Engineer: The target is large ribosomal subunit protein bL21 from an unclassified Candidatus Omnitrophota organism.

Target sequence: MSTYAIAEIANLQYKLIKGQQIETQRVESKKDKTFKTDKVMMIKDGKNLLVGSPYIKGASVSCEVVRDFRGEKLISFKYKRRKKSRWKKGHRQEMSLLKVTEIKSE

Starting nanobody, numbered sequentially along its chain: EVQLVESGGGLVQPGGSLRLSCAASGYSISTFAMGWYRQAPGKGREFVAAIDDEGDTAYADSVKGRFTISRDNSKNTVYLQMNSLRAEDTAVYYCAAFDLSYLPRRYWGQGTQVTVSS

This is the structural model for those sequences.
Amino acid sequence: MSTYAIAEIANLQYKLIKGQQIETQRVESKKDKTFKTDKVMMIKDGKNLLVGSPYIKGASVSCEVVRDFRGEKLISFKYKRRKKSRWKKGHRQEMSLLKVTEIKSE
Amino acid sequence: EVQLVESGGGLVQPGGSLRLSCAASGYSISTFAMGWYRQAPGKGREFVAAIDDEGDTAYADSVKGRFTISRDNSKNTVYLQMNSLRAEDTAVYYCAAFDLSYLPRRYWGQGTQVTVSS
Repeated sequence: MSTYAIAEIANLQYKLIKGQQIETQRVESKKDKTFKTDKVMMIKDGKNLLVGSPYIKGASVSCEVVRDFRGEKLISFKYKRRKKSRWKKGHRQEMSLLKVTEIKSE
Repeated sequence: EVQLVESGGGLVQPGGSLRLSCAASGYSISTFAMGWYRQAPGKGREFVAAIDDEGDTAYADSVKGRFTISRDNSKNTVYLQMNSLRAEDTAVYYCAAFDLSYLPRRYWGQGTQVTVSS
């Protein structure tokens, strides 16, 4: 049996399965370390596929914010037909590790 | 870069049939859910049909029994077979890719016009 949602977190689309951990851009959690998105575009429950126009009304995905951390981000710049080395000095991207706790269709 | 190109639209009489194609480039569709939306003049886009990577499908109530979505992963293409067409099916039909997680929004093609008139 396959159950998943496709939802937006921080303006990116993710295929989300209950119990899965994913790394996303930093989200703002509630005091109890939870995060919820209502931007759910698709839910599959067994063989049933629900699809929104563009979002499924009343649907949501809830996550636990397992931890926040800082990743690495490289900024590079290339010119066409020329090789130009540039010192890479990237702002470390603020990230969250989320655990999907609930997929709710309504 | 990911591109979706719709084709197969045209003018058809009520009761007729058309087959739309959506050719994808820049990625393989085999692991992604794909779908069709449409937009009639003066209206918002509405869902028509979707097919996920496992082949399970969903249809809007207004098209159930008349439209069939399918995929051919070897041709990187999604199809919409439209039968028993009605005037209310007149719209621009857009192909969409759902689960491109590294992109900031759902990709749409440019659309293909379907006109159903007697």

Analyst: All structures and binding outcomes here are computed predictions, not measurements.

Engineer: If D56E, D99K, Y102T and R105K are the only differences from the starting binder, does binding remain the same?

Analyst: Yes, predicted binding stays about the same. E56 still rests against target K44 and K47 but loses the salt bridge to K44, while K99 gains a backbone hydrogen bond to target Q13. T102 only grazes target L12, and K105 loses a faint contact with target Q13. Gains and losses may cancel, and none of these mutations is kept.

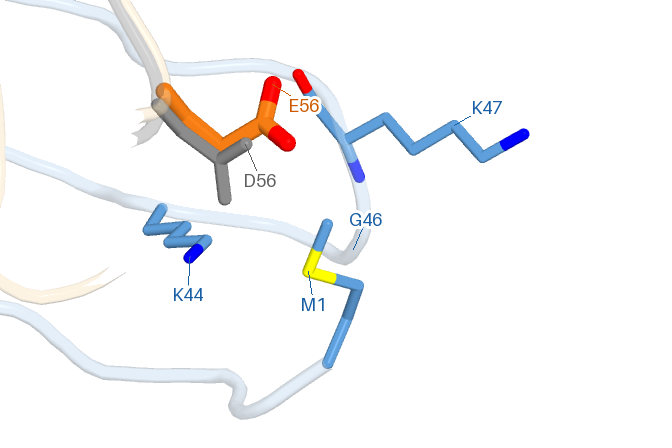
D56E beside target K44 and K47, with the old side chain gray, the new one orange and target residues blue. In every panel, a dashed line is a polar contact in that particular model; the text counts only contacts that most of the models share.

Engineer: How does binding shift, if at all, with the E54D variant?

Analyst: It doesn't shift appreciably in the prediction. Either acid at this CDR2 position forms a salt bridge with target K44, so the shorter reach seems sufficient. E54 stays.

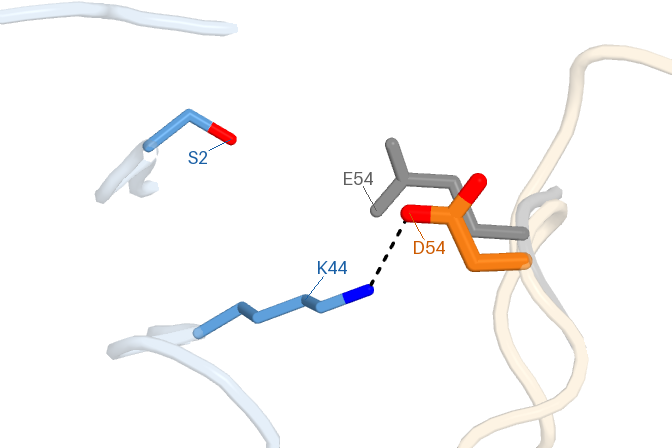
E54D with target S2 and K44.

Engineer: After L103R, how well does the binder bind?

Analyst: Better than before, as modelled. In CDR3, leucine only brushes target L12 and Q13, whereas arginine lies against L12 and Y14 and hydrogen-bonds to the Q13 backbone. Binder L100 and Y102 gain backbone hydrogen bonds with target K15, and P104 meets target I6, although framework Y37 loses its bond to target G52. The benefit plausibly comes from the whole loop settling along the target strand. This variant becomes the parent sequence.

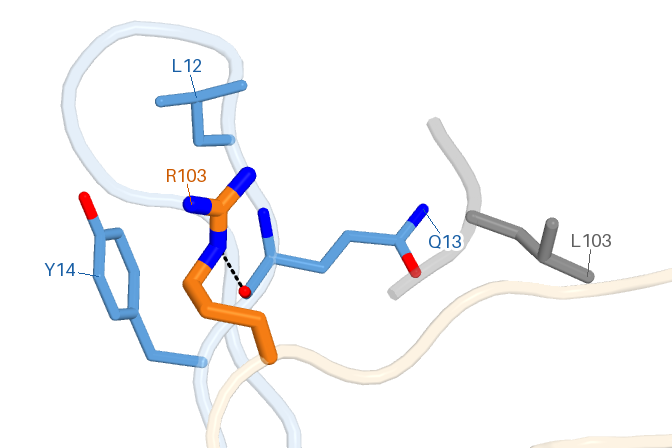
L103R with target L12, Q13 and Y14, the old binder laid onto the new pose.

Engineer: Is A33M harmful or helpful?

Analyst: Neither, by the prediction. In CDR1, alanine contacts only target M42, while methionine also reaches L49 and V51. However, binder F98 loses its contact with target M42, which may offset the extra hydrophobic coverage. The parent sequence stands.

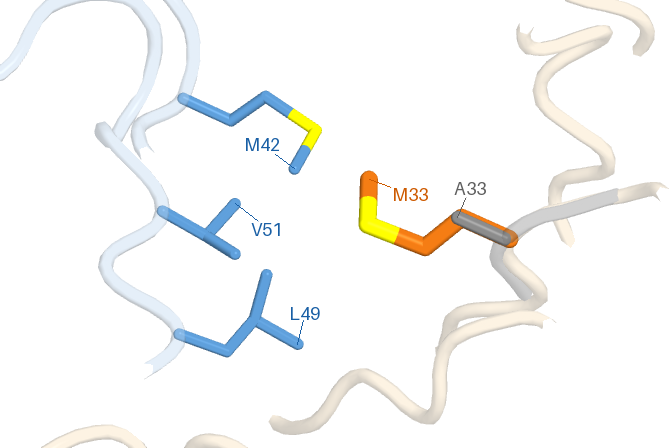
A33M with target M42, L49 and V51.

Engineer: What's the verdict on D52A, L100P, S101G and R103P together?

Analyst: Very unfavourable, with far weaker predicted binding. The variant cannot be placed reliably, so its contacts are unknown. Alanine cannot supply D52's salt bridge to target K44, and the prolines replace residues that hydrogen-bond to target K15 and Q13. Proline restricts the backbone and glycine loosens it, so CDR3 may be distorted, but no single mutation can be blamed. All are dropped.

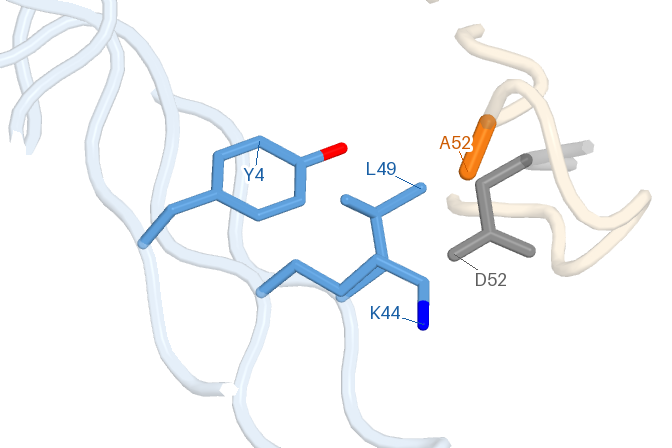
D52A with target Y4, K44 and L49.

Engineer: Do T31G and A33M make this a better or a worse binder?

Analyst: Neither; it is predicted to stay comparable. Binder position 31 has no lasting target contact with either residue. M33 adds target L49 to its M42 contact, but binder F98 again comes away from M42, suggesting the same trade as before. Neither mutation is adopted here.

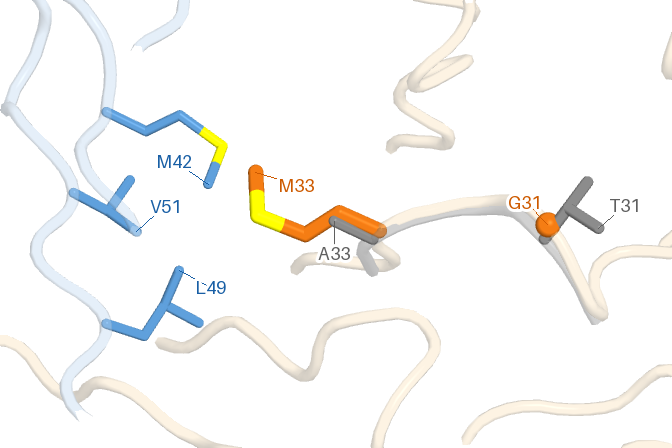
A33M and T31G with target M42, L49 and V51.

Engineer: If D56Q, S101Y, R103M and P104Q are the only differences from the parent sequence, does binding remain the same?

Analyst: No, it is expected to decrease. Q56 loses the salt bridge to target K44, and M103 lets go of target L12, Q13 and Y14. Q104 hydrogen-bonds to target K15 but gives up proline's broader packing, while Y101 remains marginal. Binder L100 and Y102 also lose their backbone bonds to K15. Both CDR2 and CDR3 seem loosened, and the variant is discarded.

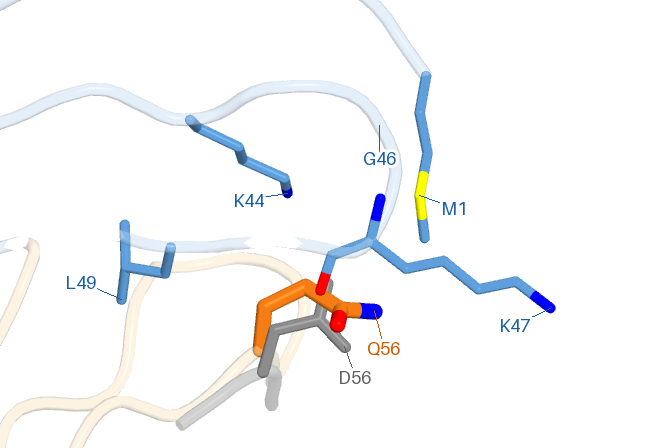
D56Q with target K44, K47 and L49.

Engineer: How does binding shift, if at all, with A33W and D56L?

Analyst: It shifts downward in the prediction. W33 spans target M42, L49 and V51, yet binder F98 loses target M42 and L100 loses its bond to target K15. L56 lies against target K44, K47 and L49 but cannot form aspartate's salt bridge. Bulk at 33, lost charge at 56, or both could be responsible. Neither is kept.

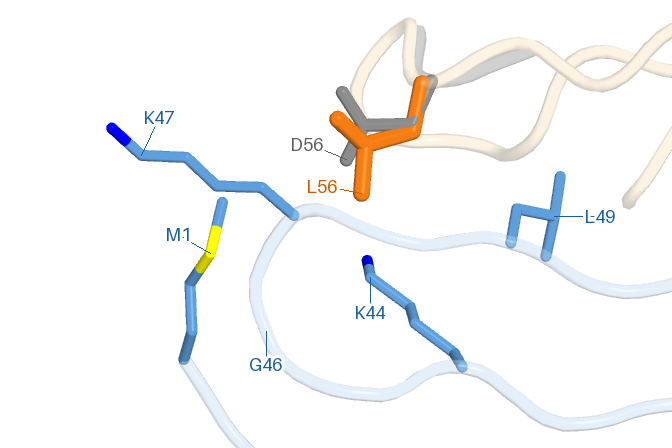
D56L with target K44, K47 and L49.

Engineer: After R105K alone, how well does it bind?

Analyst: About as well as before, as computed. This CDR3 arginine only skims target Q13, and lysine makes no persistent contact, so there seems little to lose. R105 stays.

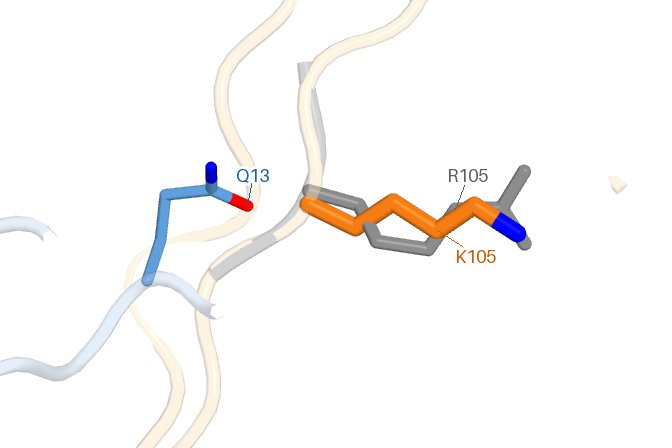
R105K with target Q13.

Engineer: Is the combination of T31G, A33M, F98L and P104S harmful or helpful?

Analyst: Helpful, according to the prediction. G31 stays off the interface, while M33 covers target M42, L49 and V51. L98 trades target M41 for I6 and keeps M42, which phenylalanine loses alongside M33. S104 packs less widely than proline but forms a backbone-to-backbone hydrogen bond with target Q13; serine has the amide hydrogen that proline lacks. Binder L100 also gains target I6.

Since T31G with A33M is neutral, the gain probably needs one or both CDR3 mutations, perhaps in cooperation with M33. All four enter the parent sequence.

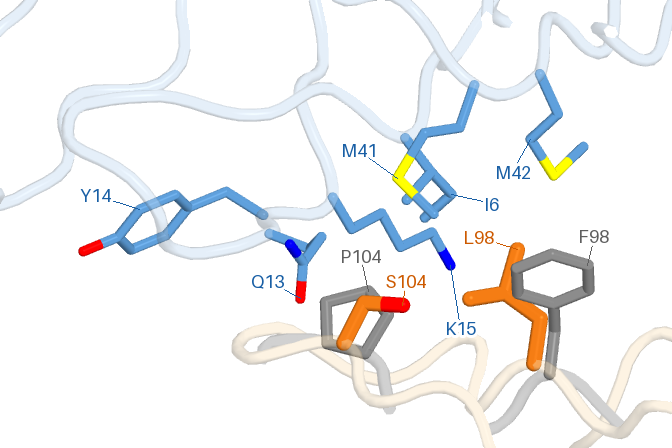
P104S and F98L with target I6, Q13, M41 and M42.

Engineer: What's the verdict on M33Y?

Analyst: Strongly unfavourable, with much weaker predicted binding. Tyrosine keeps target M42 and V51 but misses L49, and binder L98 loses M42. A rigid ring probably fits this shared hydrophobic patch less well than a flexible methionine. M33 stays.

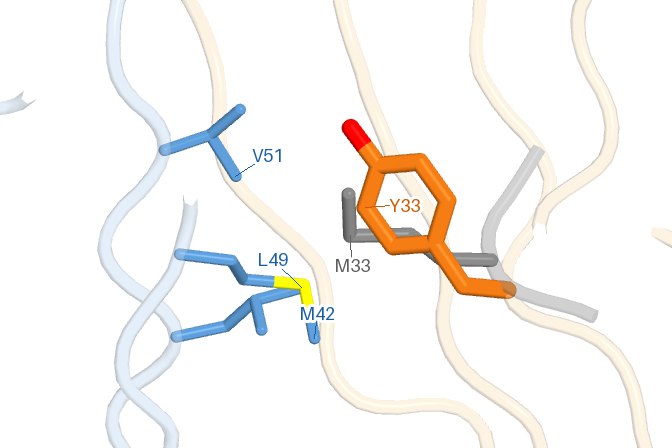
M33Y with target M42, L49 and V51.

Engineer: Do E54T and Y102S give a better or a worse binder?

Analyst: Neither; modelled binding stays comparable. T54 replaces the salt bridge to target K44 with a hydrogen bond. S102 loses the ring's contact with target I22 but preserves the backbone bond with target K15. Neither that charge nor that ring appears essential, and the parent sequence is unchanged.

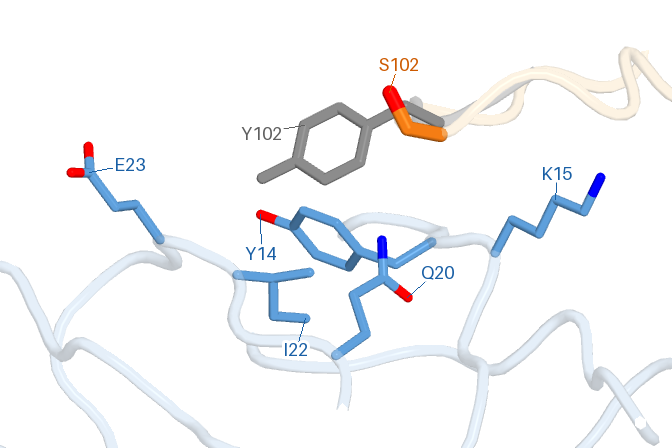
Y102S with target Y14, K15 and I22.

Engineer: If L100K is the only difference from the parent sequence, does binding remain the same?

Analyst: No, it is predicted to decrease. Leucine sits against target I6 and makes a backbone hydrogen bond to target K15. Lysine instead contacts and hydrogen-bonds to target Y4, and binder D56 loses its salt bridge to target K47. The new contacts apparently don't repay those losses, so L100 stays.

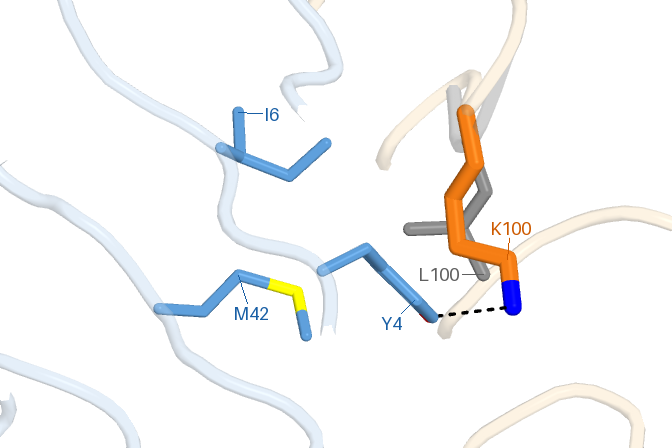
L100K with target Y4, I6 and M42.

Engineer: How does binding shift, if at all, when L100K comes with Y102H?

Analyst: It shifts far downward from the parent sequence, as modelled. K100 again turns to target Y4. H102 keeps tyrosine's contact with target I22 but loses its backbone bond with target K15, so neither position now bonds to K15. That may explain why the pair fares worse than L100K alone. Both are dropped.

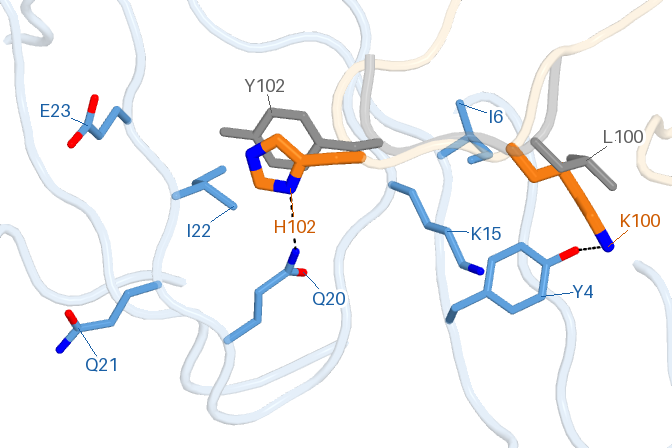
Y102H and L100K with target Y4, I6, K15 and I22.

Engineer: After S28T, D56T, R103G and S104P, how well does it bind?

Analyst: Far less well, by the prediction. G103 and P104 merely graze target Q13, losing both hydrogen bonds to its backbone and the packing against target I6, L12 and Y14. T56 hydrogen-bonds to target K44 but forfeits the salt bridges to K44 and K47, and framework F47 separates from target S53. Position 28 stays off the interface, making the other mutations likelier causes. None is kept.

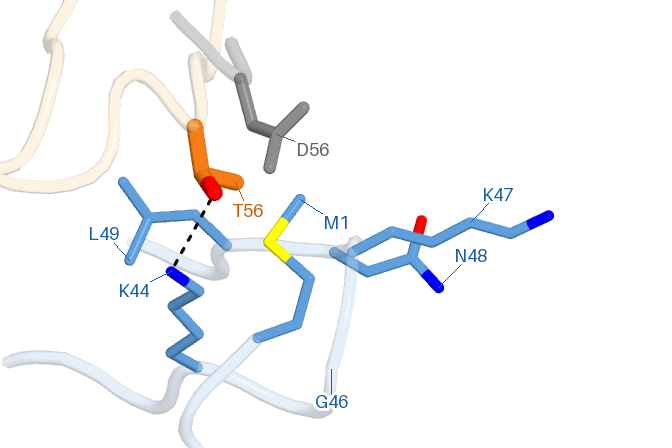
D56T with target K44, K47 and N48.

Engineer: Are Y102F and R103L together harmful or helpful?

Analyst: Helpful, the prediction indicates. F102, lacking tyrosine's hydroxyl, keeps target I22 and the backbone bond with K15, and adds target Y14. L103 loses arginine's hydrogen bond to target Q13 but holds on to L12 and Y14.

Leucine hardly engages there in the starting binder, so its value seems to depend on the surrounding loop. Two nonpolar side chains plausibly suit this hydrophobic surface, though their contributions can't be separated. Both join the parent sequence.

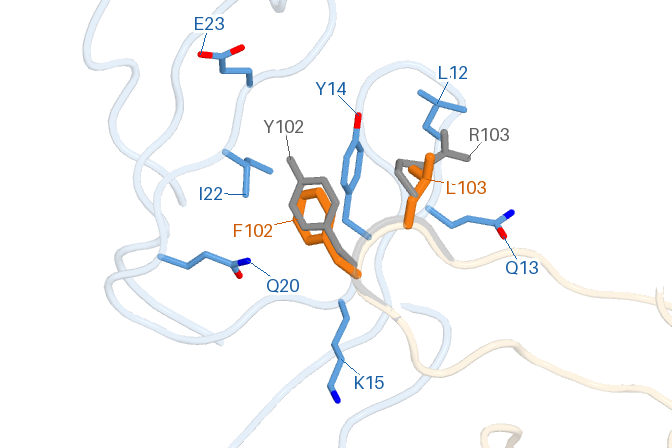
Y102F and R103L with target L12, Y14, K15 and I22.

Engineer: What's the verdict on M33A, D56V, L98N and L103G?

Analyst: Very unfavourable; computed binding is far weaker. A33 retains only target M42, and V56 loses the salt bridges to target K44 and K47. Polar N98 makes only glancing contact with target I6 and M42, and G103 has no side chain to cover target L12 and Y14. The damage is probably spread across these patches, and the variant is discarded.

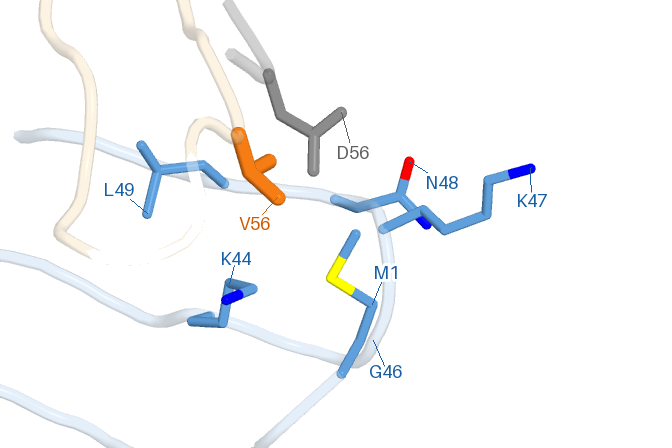
D56V with target M1, K44 and K47.

Engineer: Do T57A and L100F make a better or a worse binder?

Analyst: A much worse one, as predicted. Position 57 only brushes target L49 either way. F100 still meets target I6, but both it and binder F102 lose their backbone bonds to target K15, and L98 loses target I6 and M42. The larger ring may push CDR3 out of place, although T57A can't be excluded as a cause. Neither is kept.

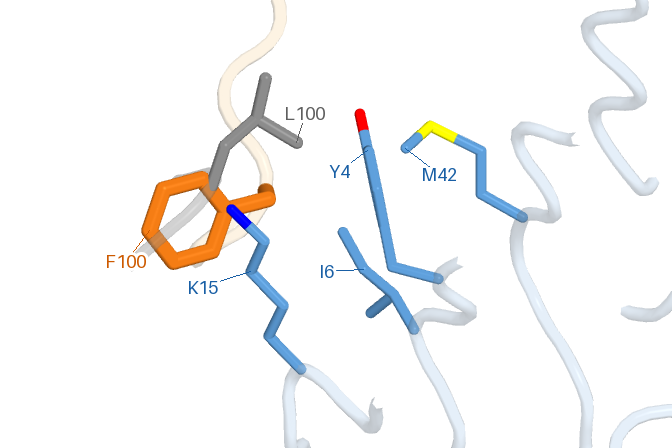
L100F with target I6, K15 and M42.

Engineer: If D56N and R105T are the only differences from the parent sequence, does binding remain the same?

Analyst: No, it is expected to fall sharply. Asparagine resembles aspartate in size but is uncharged, and N56 loses the salt bridges to target K44 and K47, merely resting against K47. T105 loses a slight contact with target Q13. CDR3 also rearranges: L103 gains contacts, but L98 and L100 leave target I6, and L98 leaves target M42. Lost charge, the shifted loop, or both may be responsible. The parent sequence stands.

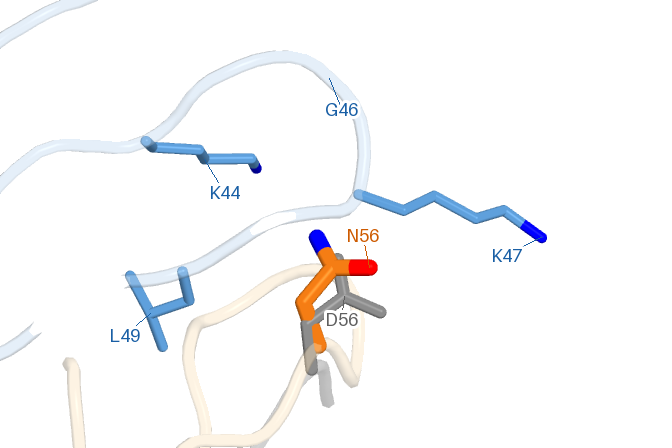
D56N with target K44, K47 and L49.

Engineer: Which design is best overall?

Analyst: The one carrying T31G, A33M, F98L, Y102F and P104S, with position 103 back at leucine. It is predicted to bind far better than the starting binder, with a confidently modelled interface.

Final sequence: EVQLVESGGGLVQPGGSLRLSCAASGYSISGFMMGWYRQAPGKGREFVAAIDDEGDTAYADSVKGRFTISRDNSKNTVYLQMNSLRAEDTAVYYCAALDLSFLSRRYWGQGTQVTVSS

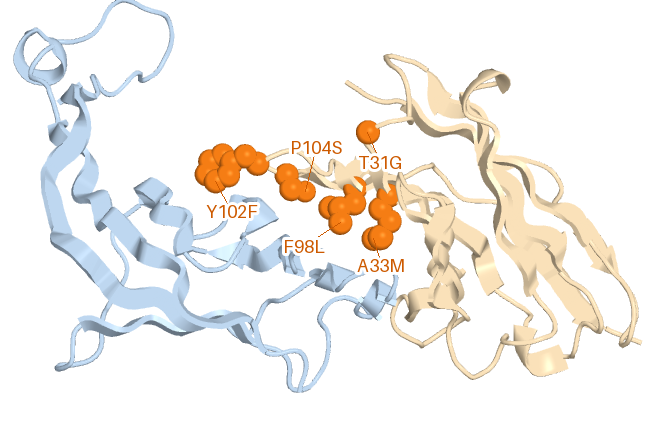
The whole final complex, with the target pale blue, the binder pale orange and side chains that differ from the start as orange spheres.

Engineer: What does this target want from a binder?

Analyst: The predictions favor a CDR3 lying along the target strand, with backbone hydrogen bonds from binder positions 100 and 102 to target K15 and from S104 to target Q13. Around these they favor nonpolar side chains: leucines at 98 and 100 on target I6, phenylalanine at 102 on target Y14 and I22, and leucine at 103 on target L12 and Y14, where arginine also fits.

They also favor a flexible methionine at 33 over target M42, L49 and V51, paired with L98, while binder F47 and A58 add contacts to target V51 and L49 respectively. Acids at 52, 54 and 56 meet target K44, with D56 also reaching K47. Position 54 tolerates threonine, but every variant removing the charge at 56 fares worse, though always alongside other mutations.

The predictions argue against aromatic bulk at 33 and lysine at 100. Less certainly, because the evidence comes from combined mutations, they disfavor phenylalanine at 100, histidine at 102, and glycine or proline at 103.